# Shaping a minibinder against an arthropod NTF2-related export protein

The target is an arthropod NTF2-related export protein, or possibly one domain of it: MALNPSYEAIGKGFVQQYYALFDDPAQRPNLINMYNTESSFMTFEGLQIQGAIKIMEKLTSLSFQKINRIITAIDSQPMFDGGVLINVLGRLQADEDPPHAFSQTFVLKPLGQSFFCQHDIFRLGIHDTI

The starting design is a 66-residue minibinder: GEEESDLEMSDEEYILVAQALFGLSEEEAKKILEEAMKEVKEPKSAKEFLKKFYSLLFKYKAKRNQ

Predicted starting complex, target first:
Amino acid sequence: MALNPSYEAIGKGFVQQYYALFDDPAQRPNLINMYNTESSFMTFEGLQIQGAIKIMEKLTSLSFQKINRIITAIDSQPMFDGGVLINVLGRLQADEDPPHAFSQTFVLKPLGQSFFCQHDIFRLGIHDTI
Amino acid sequence: GEEESDLEMSDEEYILVAQALFGLSEEEAKKILEEAMKEVKEPKSAKEFLKKFYSLLFKYKAKRNQ
């Protein structure tokens, strides 16, 4: 059994780290270091994107300058490979847009002495009828 | 609480995160945490402390990885 007993702290820390980079446009490009060049997979509002380079192209195409984010829940689960499954709920207000509920799911995989984000699913929760 | 401060982490959690996410030894993680605490003596919020802590971790990681 390779379950990581620290999955709650790792999940919480990753989410805080991720949004610290994302919510600052000067730091947002550094998110590339959290993804794997070949294997990371993102679904962003239904659009499927593979590989750190294409994922970062998507994220840098978002023109958000000011983000007000409220995280209301972070749920983490250990995985048998030592990874961590993370689900995030909250509200997101970008620039002059109205605030929206969001959800985001991350799957972290061990890599050497650290983790990378292998899966990333982002949804705004206001119109998901698909 | 009046803020979203419930996202704060204990010292032990900060040390664990530095080890697990940044590959530091326990000793290195403790020193980074200690440095952050000295630089942010009276944080106005958990967010202020987090920004400093992660800033130090990113600088350390960048220096170590060339």

The site centres on a target helix, where small Ala9 and Gly13 lie among hydrophobic Ile10 and Phe14 and the long polar side chains of Lys12, Gln16 and Gln17. A strand running from Arg69 to Ile74 borders it, as do Ser114 and Phe115.

All structures and outcomes described here come from computational prediction rather than measurement, and real binding may differ. Each mutant is made from the current lead, the best design so far, and compared with it. Changes always refer to binder residues.

## The central helix and its neighbouring strand

The first mutant combines E8R, in a loop, with Y54F, in helix 4, and scores above the start. The starting design has no reliable placement on the target, whereas now the backbone of Arg8 hydrogen-bonds to target Lys12, and Phe54 rests on target Gln16 and Gln17. Removing the tyrosine hydroxyl may make the ring easier to bury, although the two changes are not separated here. Both are carried forward.

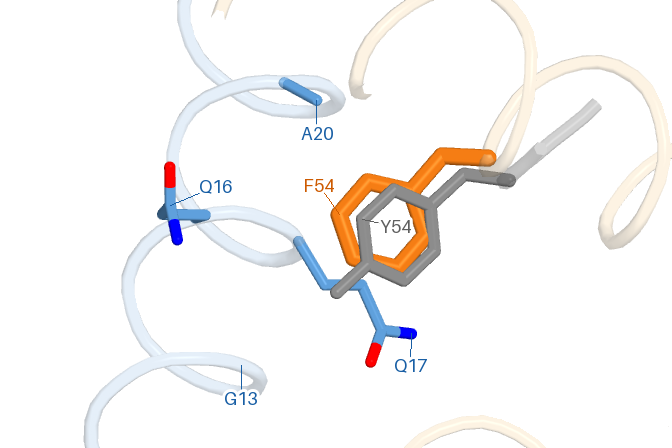
Y54F beside target Gly13, Gln16 and Gln17, with the old side chain gray, the new one orange and target residues blue. Each close-up shows one of several predicted models, with close polar atoms joined by dashes; the text goes by what most predictions agree on, which may be fewer bonds.

Pairing G1D with L7N gives a predicted loss, and the lead stands. Gly1 only grazes target Arg91, but Leu7 in helix 1 lies against target Gln16, Ile71 and Ile74, with its backbone hydrogen-bonded to Gln16. The mutant cannot be placed reliably, plausibly because polar asparagine is a poor partner for the isoleucines.

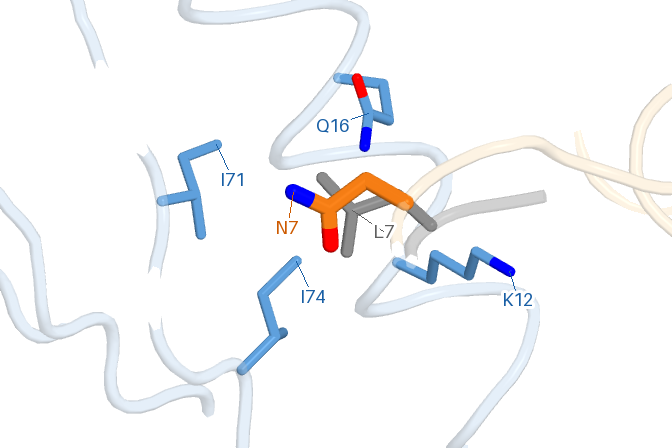
L7N among target Lys12, Gln16, Ile71 and Ile74.

D6A, in helix 1, is expected to help and joins the lead. Asp6 has no consistent partner, while Ala6 meets target Ile71, a hydrophobic neighbour likely to prefer a methyl group to a carboxylate. The interface also shifts. Binder Glu4 and Ser5 give up strand contacts, including a backbone hydrogen bond, while Glu3, Val17 and Leu21 gain contacts with target Ile70, Ala9 and Gly13, respectively.

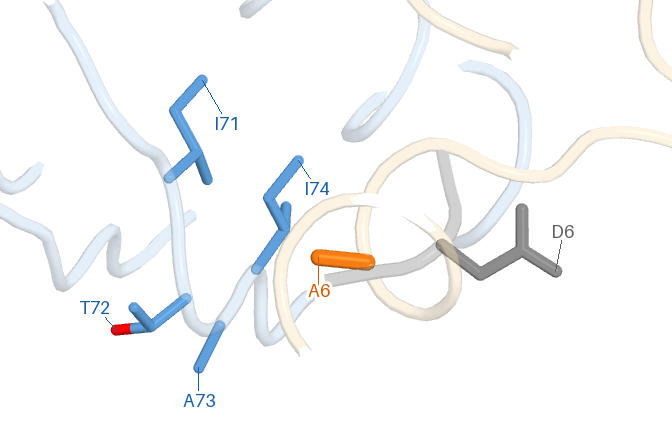
D6A alongside target Ile71, Thr72, Ala73 and Ile74.

In helix 2, L21F with F22M scores far below the current lead. Binder Leu21 covers target Gly13 and Phe14 and hydrogen-bonds through its backbone to target Ser114, while Phe22 leans on target Gln17. No dependable arrangement survives. A rigid ring may crowd position 21, or methionine may fail to replace the flat face at 22.

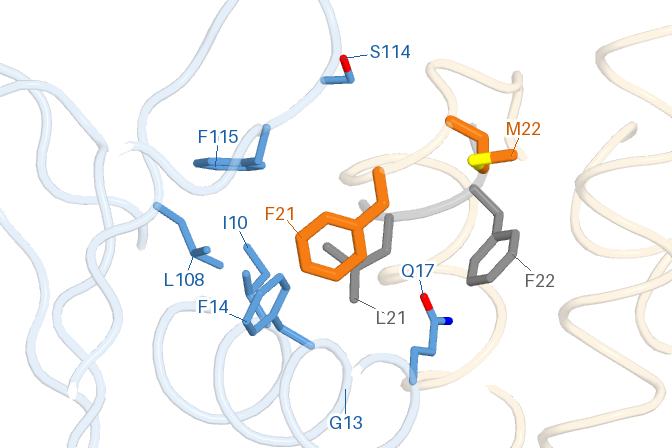
L21F and F22M near target Gly13, Phe14, Gln17 and Ser114.

A large predicted loss follows from E2A in helix 1 with M9L in the adjoining loop. Glu2 rests on target Thr72, which the shorter alanine only skims. Leu9 keeps methionine's contact with target Lys12, but binder Leu7 loses target Ile71, suggesting a loosened hold on the strand.

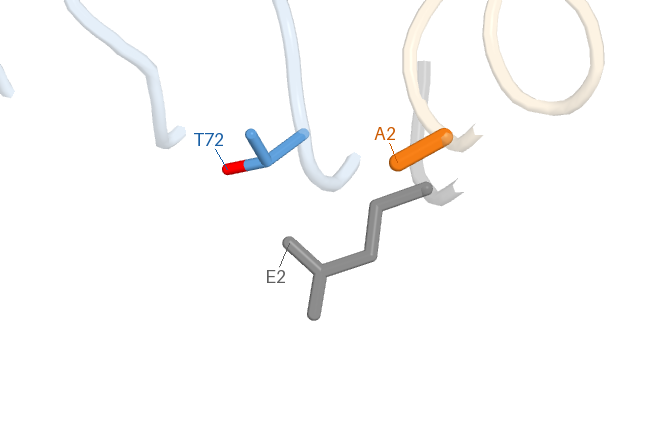
E2A next to target Thr72.

## Along the helical face and its edges

F54M is expected to hurt considerably. In the lead, Phe54 spans target Gly13, Gln16 and Gln17, and with methionine the binder's position becomes uncertain. Glycine leaves an open patch on a helix, which a flat ring probably covers better than a flexible chain.

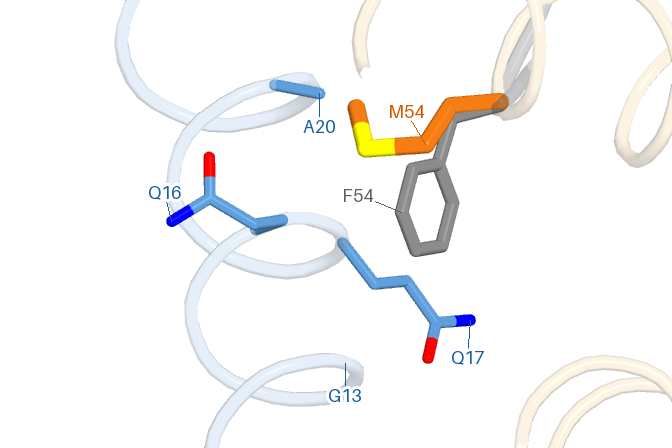
F54M, laid onto the earlier design's pose, with target Gly13, Gln16 and Gln17.

The triple mutant E2F, A20I and F58M falls far below the lead and has no convincing bound arrangement. It alters Glu2 on target Thr72, binder Ala20 on target Ile10, and Phe58 of helix 4 on target Gln17, Ala20 and Leu21. Branched isoleucine might crowd the Ile10 contact, but any of the changes could be responsible.

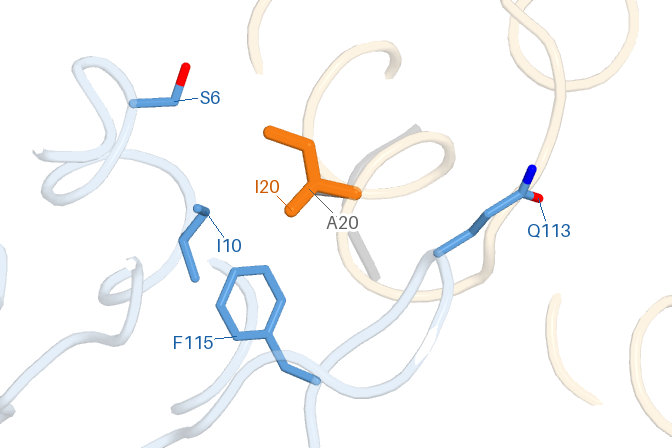
A20I near target Ser6, Ile10, Gln113 and Phe115.

Combining F54Y with F58M also brings a large predicted loss. The two phenylalanines cover the target helix from Gly13 to Leu21, and without them the complex is poorly defined. The unplaced starting design also has Tyr54, which fits a cost for burying its hydroxyl, though Met58 may contribute.

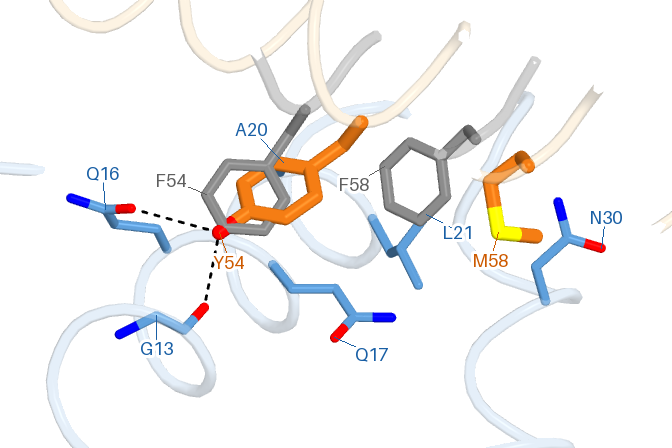
F54Y and F58M along target Gly13, Gln16, Gln17, Ala20 and Leu21.

A6R scores far below the current lead. The compact contact of Ala6 with target Ile71 gives way to an unsettled placement. Since alanine outperforms both aspartate and arginine, this position appears to suit a small, uncharged residue.

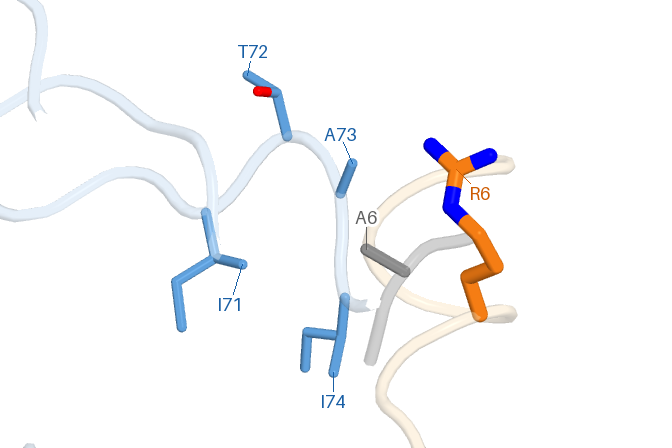
A6R beside target Ile71, Thr72, Ala73 and Ile74.

Together, E2P and L16F are expected to hurt badly. In the lead, Glu2 contacts target Thr72 and Leu16 of helix 2 just brushes target Ser6; the mutant has no trustworthy position. Proline could constrain the binder's N-terminal backbone, or the new ring could be too bulky.

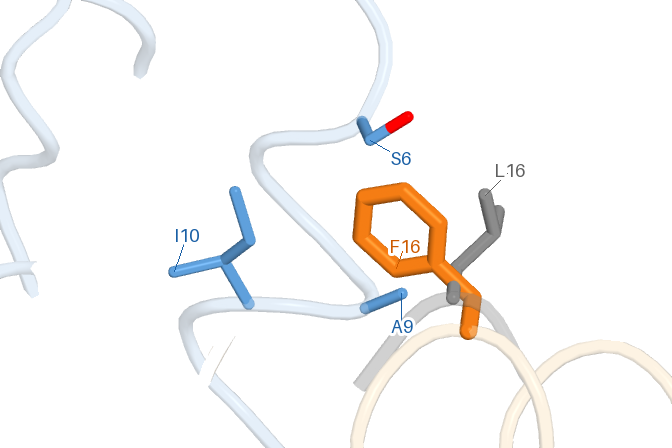
L16F facing target Ser6, Ala9 and Ile10.

With F54W, the predicted loss is again large. The fit over target Gly13, Gln16 and Gln17 is replaced by no clear binding mode. Aromatic character alone seems insufficient, and the results with methionine, tyrosine and tryptophan point to a nonpolar ring of phenylalanine's size.

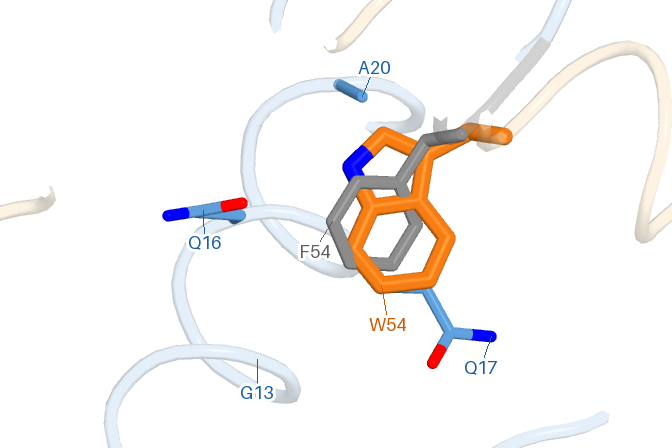
F54W with target Gly13, Gln16, Gln17 and Ala20.

L50I, in helix 4, yields a predicted gain and is carried forward. Both isomers lie against target Gln16, while elsewhere binder Leu16 settles onto target Ser6. Branching nearer the backbone may adjust how the helices sit, but the local contact does not explain the gain.

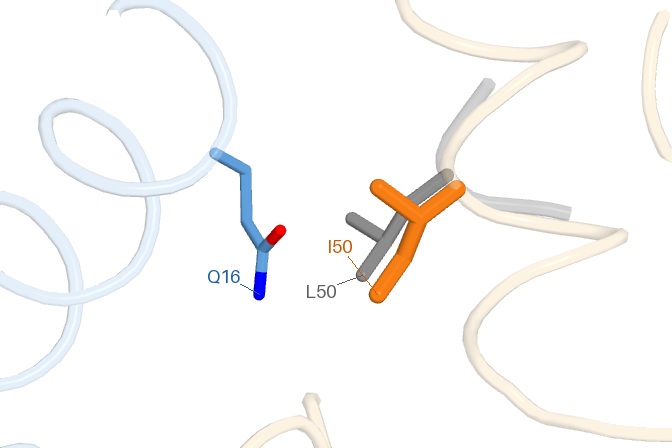
L50I next to target Gln16.

## The strand edge and the start of the target helix

E3D, in helix 1, scores far below the new lead. Glu3 lies along target Ile70 and hydrogen-bonds to the backbone of target Ile71, whereas Asp3 scarcely reaches Ile71. Binder Ala6 also loses that residue, and a new salt bridge from binder Glu13 to target Lys12 does not compensate. Aspartate keeps the charge but is one methylene shorter, so reach probably matters.

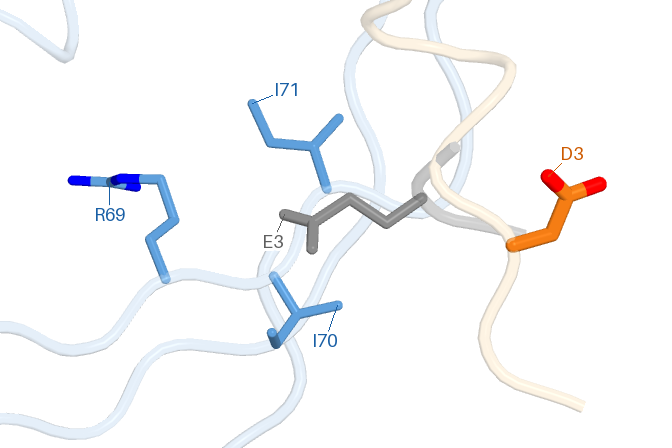
E3D alongside target Arg69, Ile70 and Ile71.

When E3D comes with L16V, the result is a predicted loss. Asp3 has no lasting contact, and position 16 trades target Ser6 for Ala9. The Glu13 salt bridge reappears, but Glu2 loses target Thr72 and Val17 loses target Ala9. The drop is milder than with E3D alone, so valine may offset some of the cost.

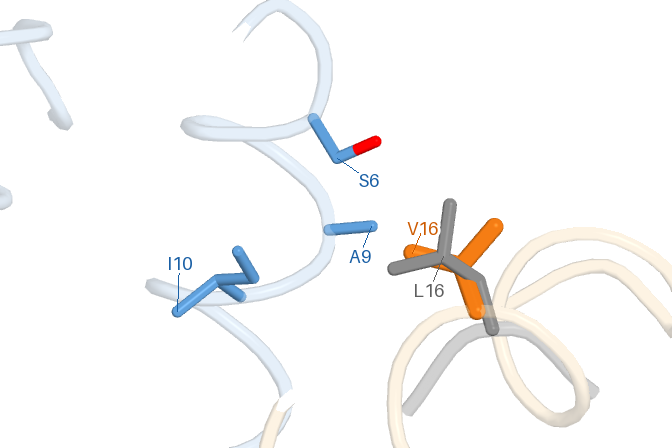
L16V near target Ser6, Ala9 and Ile10.

The mutant carrying G1S and M9L scores above the current lead and replaces it. Neither residue at position 1 holds a target contact. Leu9 retains target Lys12 and adds target Ala9, and the Leu7 backbone regains its hydrogen bond to target Gln16. Leucine may fit well between alanine's methyl group and lysine's hydrocarbon stem. This makes E2A the likelier cause of the earlier loss involving M9L, although the backgrounds differ.

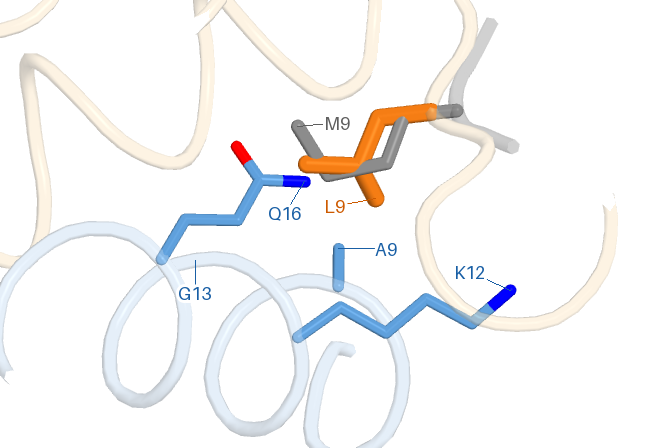
M9L among target Ala9, Lys12, Gly13 and Gln16.

Repeated on this lead, E3D is expected to hurt severely. Glu3 touches target Ile70 and Ile71 and bonds to the latter's backbone, but Asp3 keeps only a glancing contact with Ile70. Further away, Arg8 loses its bond to target Lys12, Leu9 leaves target Ala9, and Phe58 leaves target Ala20. Glutamate may therefore help to orient the whole binder.

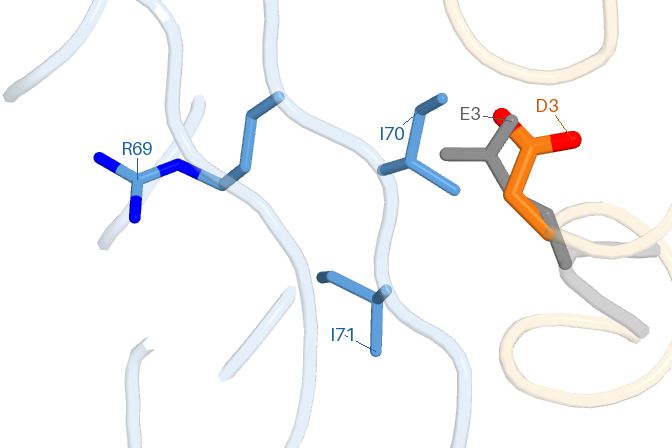
E3D with target Arg69, Ile70 and Ile71.

## The rim of the interface

E2R, A6D and A20R together produce a large predicted loss. Arg20 keeps target Ile10 and adds Phe115, and Leu7 gains target Ile74. However, Arg2 lacks even the light strand contacts of Glu2, and Asp6 gives up alanine's fit against target Ile71, Thr72 and Ala73. Binder Glu3 and Arg8 lose their hydrogen bonds too. Reversing the helpful D6A change is a plausible contributor.

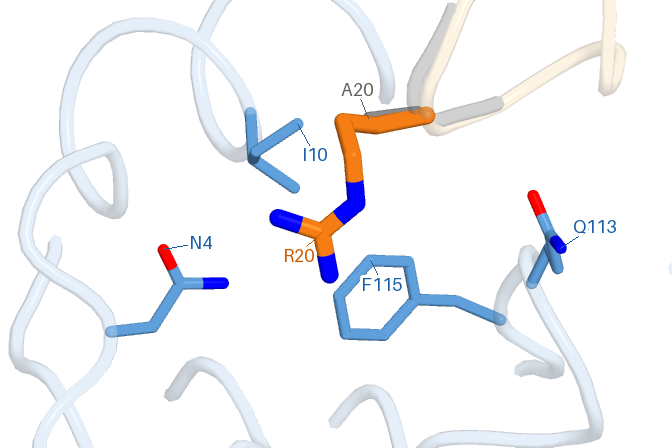
A20R near target Asn4, Ile10, Gln113 and Phe115.

The combination of L16I, A46L and F58M is expected to help, and all three are kept. Ile16 only skims target Ser6 and Ala9, where leucine rested on Ser6 and Ile10, and position 46 in helix 4 still has no regular target partner. Met58 keeps target Leu21 but exchanges Gln17 and Ala20 for Asn30. Binder Tyr14 now lies against target Gln16 and hydrogen-bonds to it, while binder Leu21 loses target Gly13. No single change can be credited, but Met58, present in two earlier losing mutants, is tolerated here.

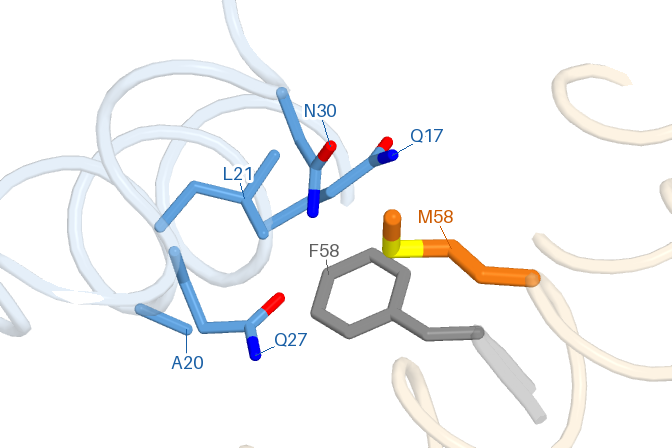
F58M among target Gln17, Ala20, Leu21 and Asn30.

L7F scores below the current lead and is dropped. Phe7 preserves leucine's contact with target Ile71 and its backbone bond to Gln16, and adds packing against target Lys12, Gln16 and Ile74. Yet Glu2 loses target Thr72, and the hydrogen bonds of binder Glu3 and Arg8 disappear. The larger ring seems to gain its contacts by displacing its neighbours.

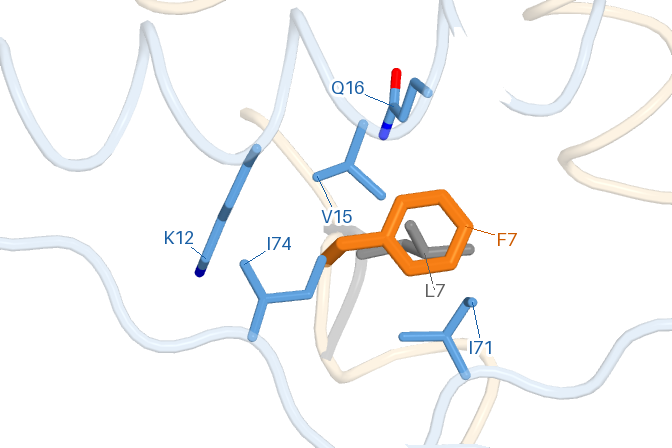
L7F beside target Lys12, Gln16, Ile71 and Ile74.

## The interface as a whole

The best design carries G1S, D6A, E8R, M9L, L16I, A46L, L50I, Y54F and F58M. It scores far above the start and has a confidently predicted interface.

Its sequence is: SEEESALRLSDEEYIIVAQALFGLSEEEAKKILEEAMKEVKEPKSLKEFIKKFFSLLMKYKAKRNQ

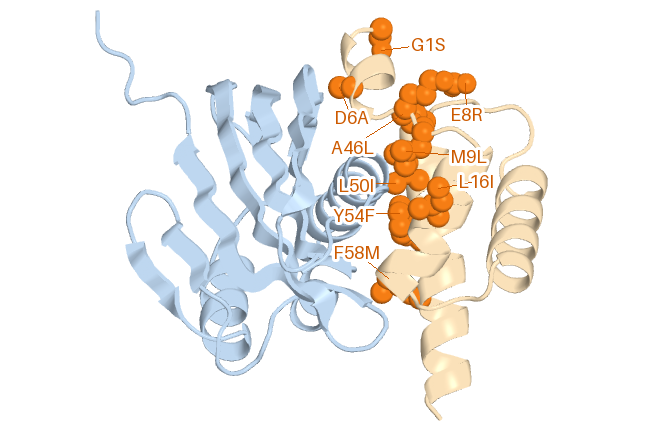
The final complex, with the target pale blue, the binder pale orange and side chains that differ from the start as orange spheres.

The predictions favor a binder that covers the target helix with closely sized nonpolar side chains. Phe54 lies over target Gly13, Gln16 and Gln17, with Ile50 also on Gln16. Binder Leu9 and Val17 meet target Ala9, Ala20 meets target Ile10, Leu21 meets target Phe14 and Phe115, and Phe22 meets target Gln17. Methionine can serve at position 58. Hydrogen bonds link Tyr14 and the Leu7 backbone to target Gln16, and the Arg8 backbone to target Lys12.

Along the target strand, the predictions favor glutamate at position 3, long enough to reach the backbone of target Ile71, with alanine at 6 and leucine at 7. Binder Lys47 bonds to the backbone of target Arg69. Glu2 on target Thr72 also seems worth keeping, though it is never changed alone.

They disfavor shortening Glu3, placing a charge at position 6, enlarging Leu7 and replacing Phe54 with a flexible or larger side chain. Extra contacts at one position tend not to pay when the hydrogen bond to the target strand is lost.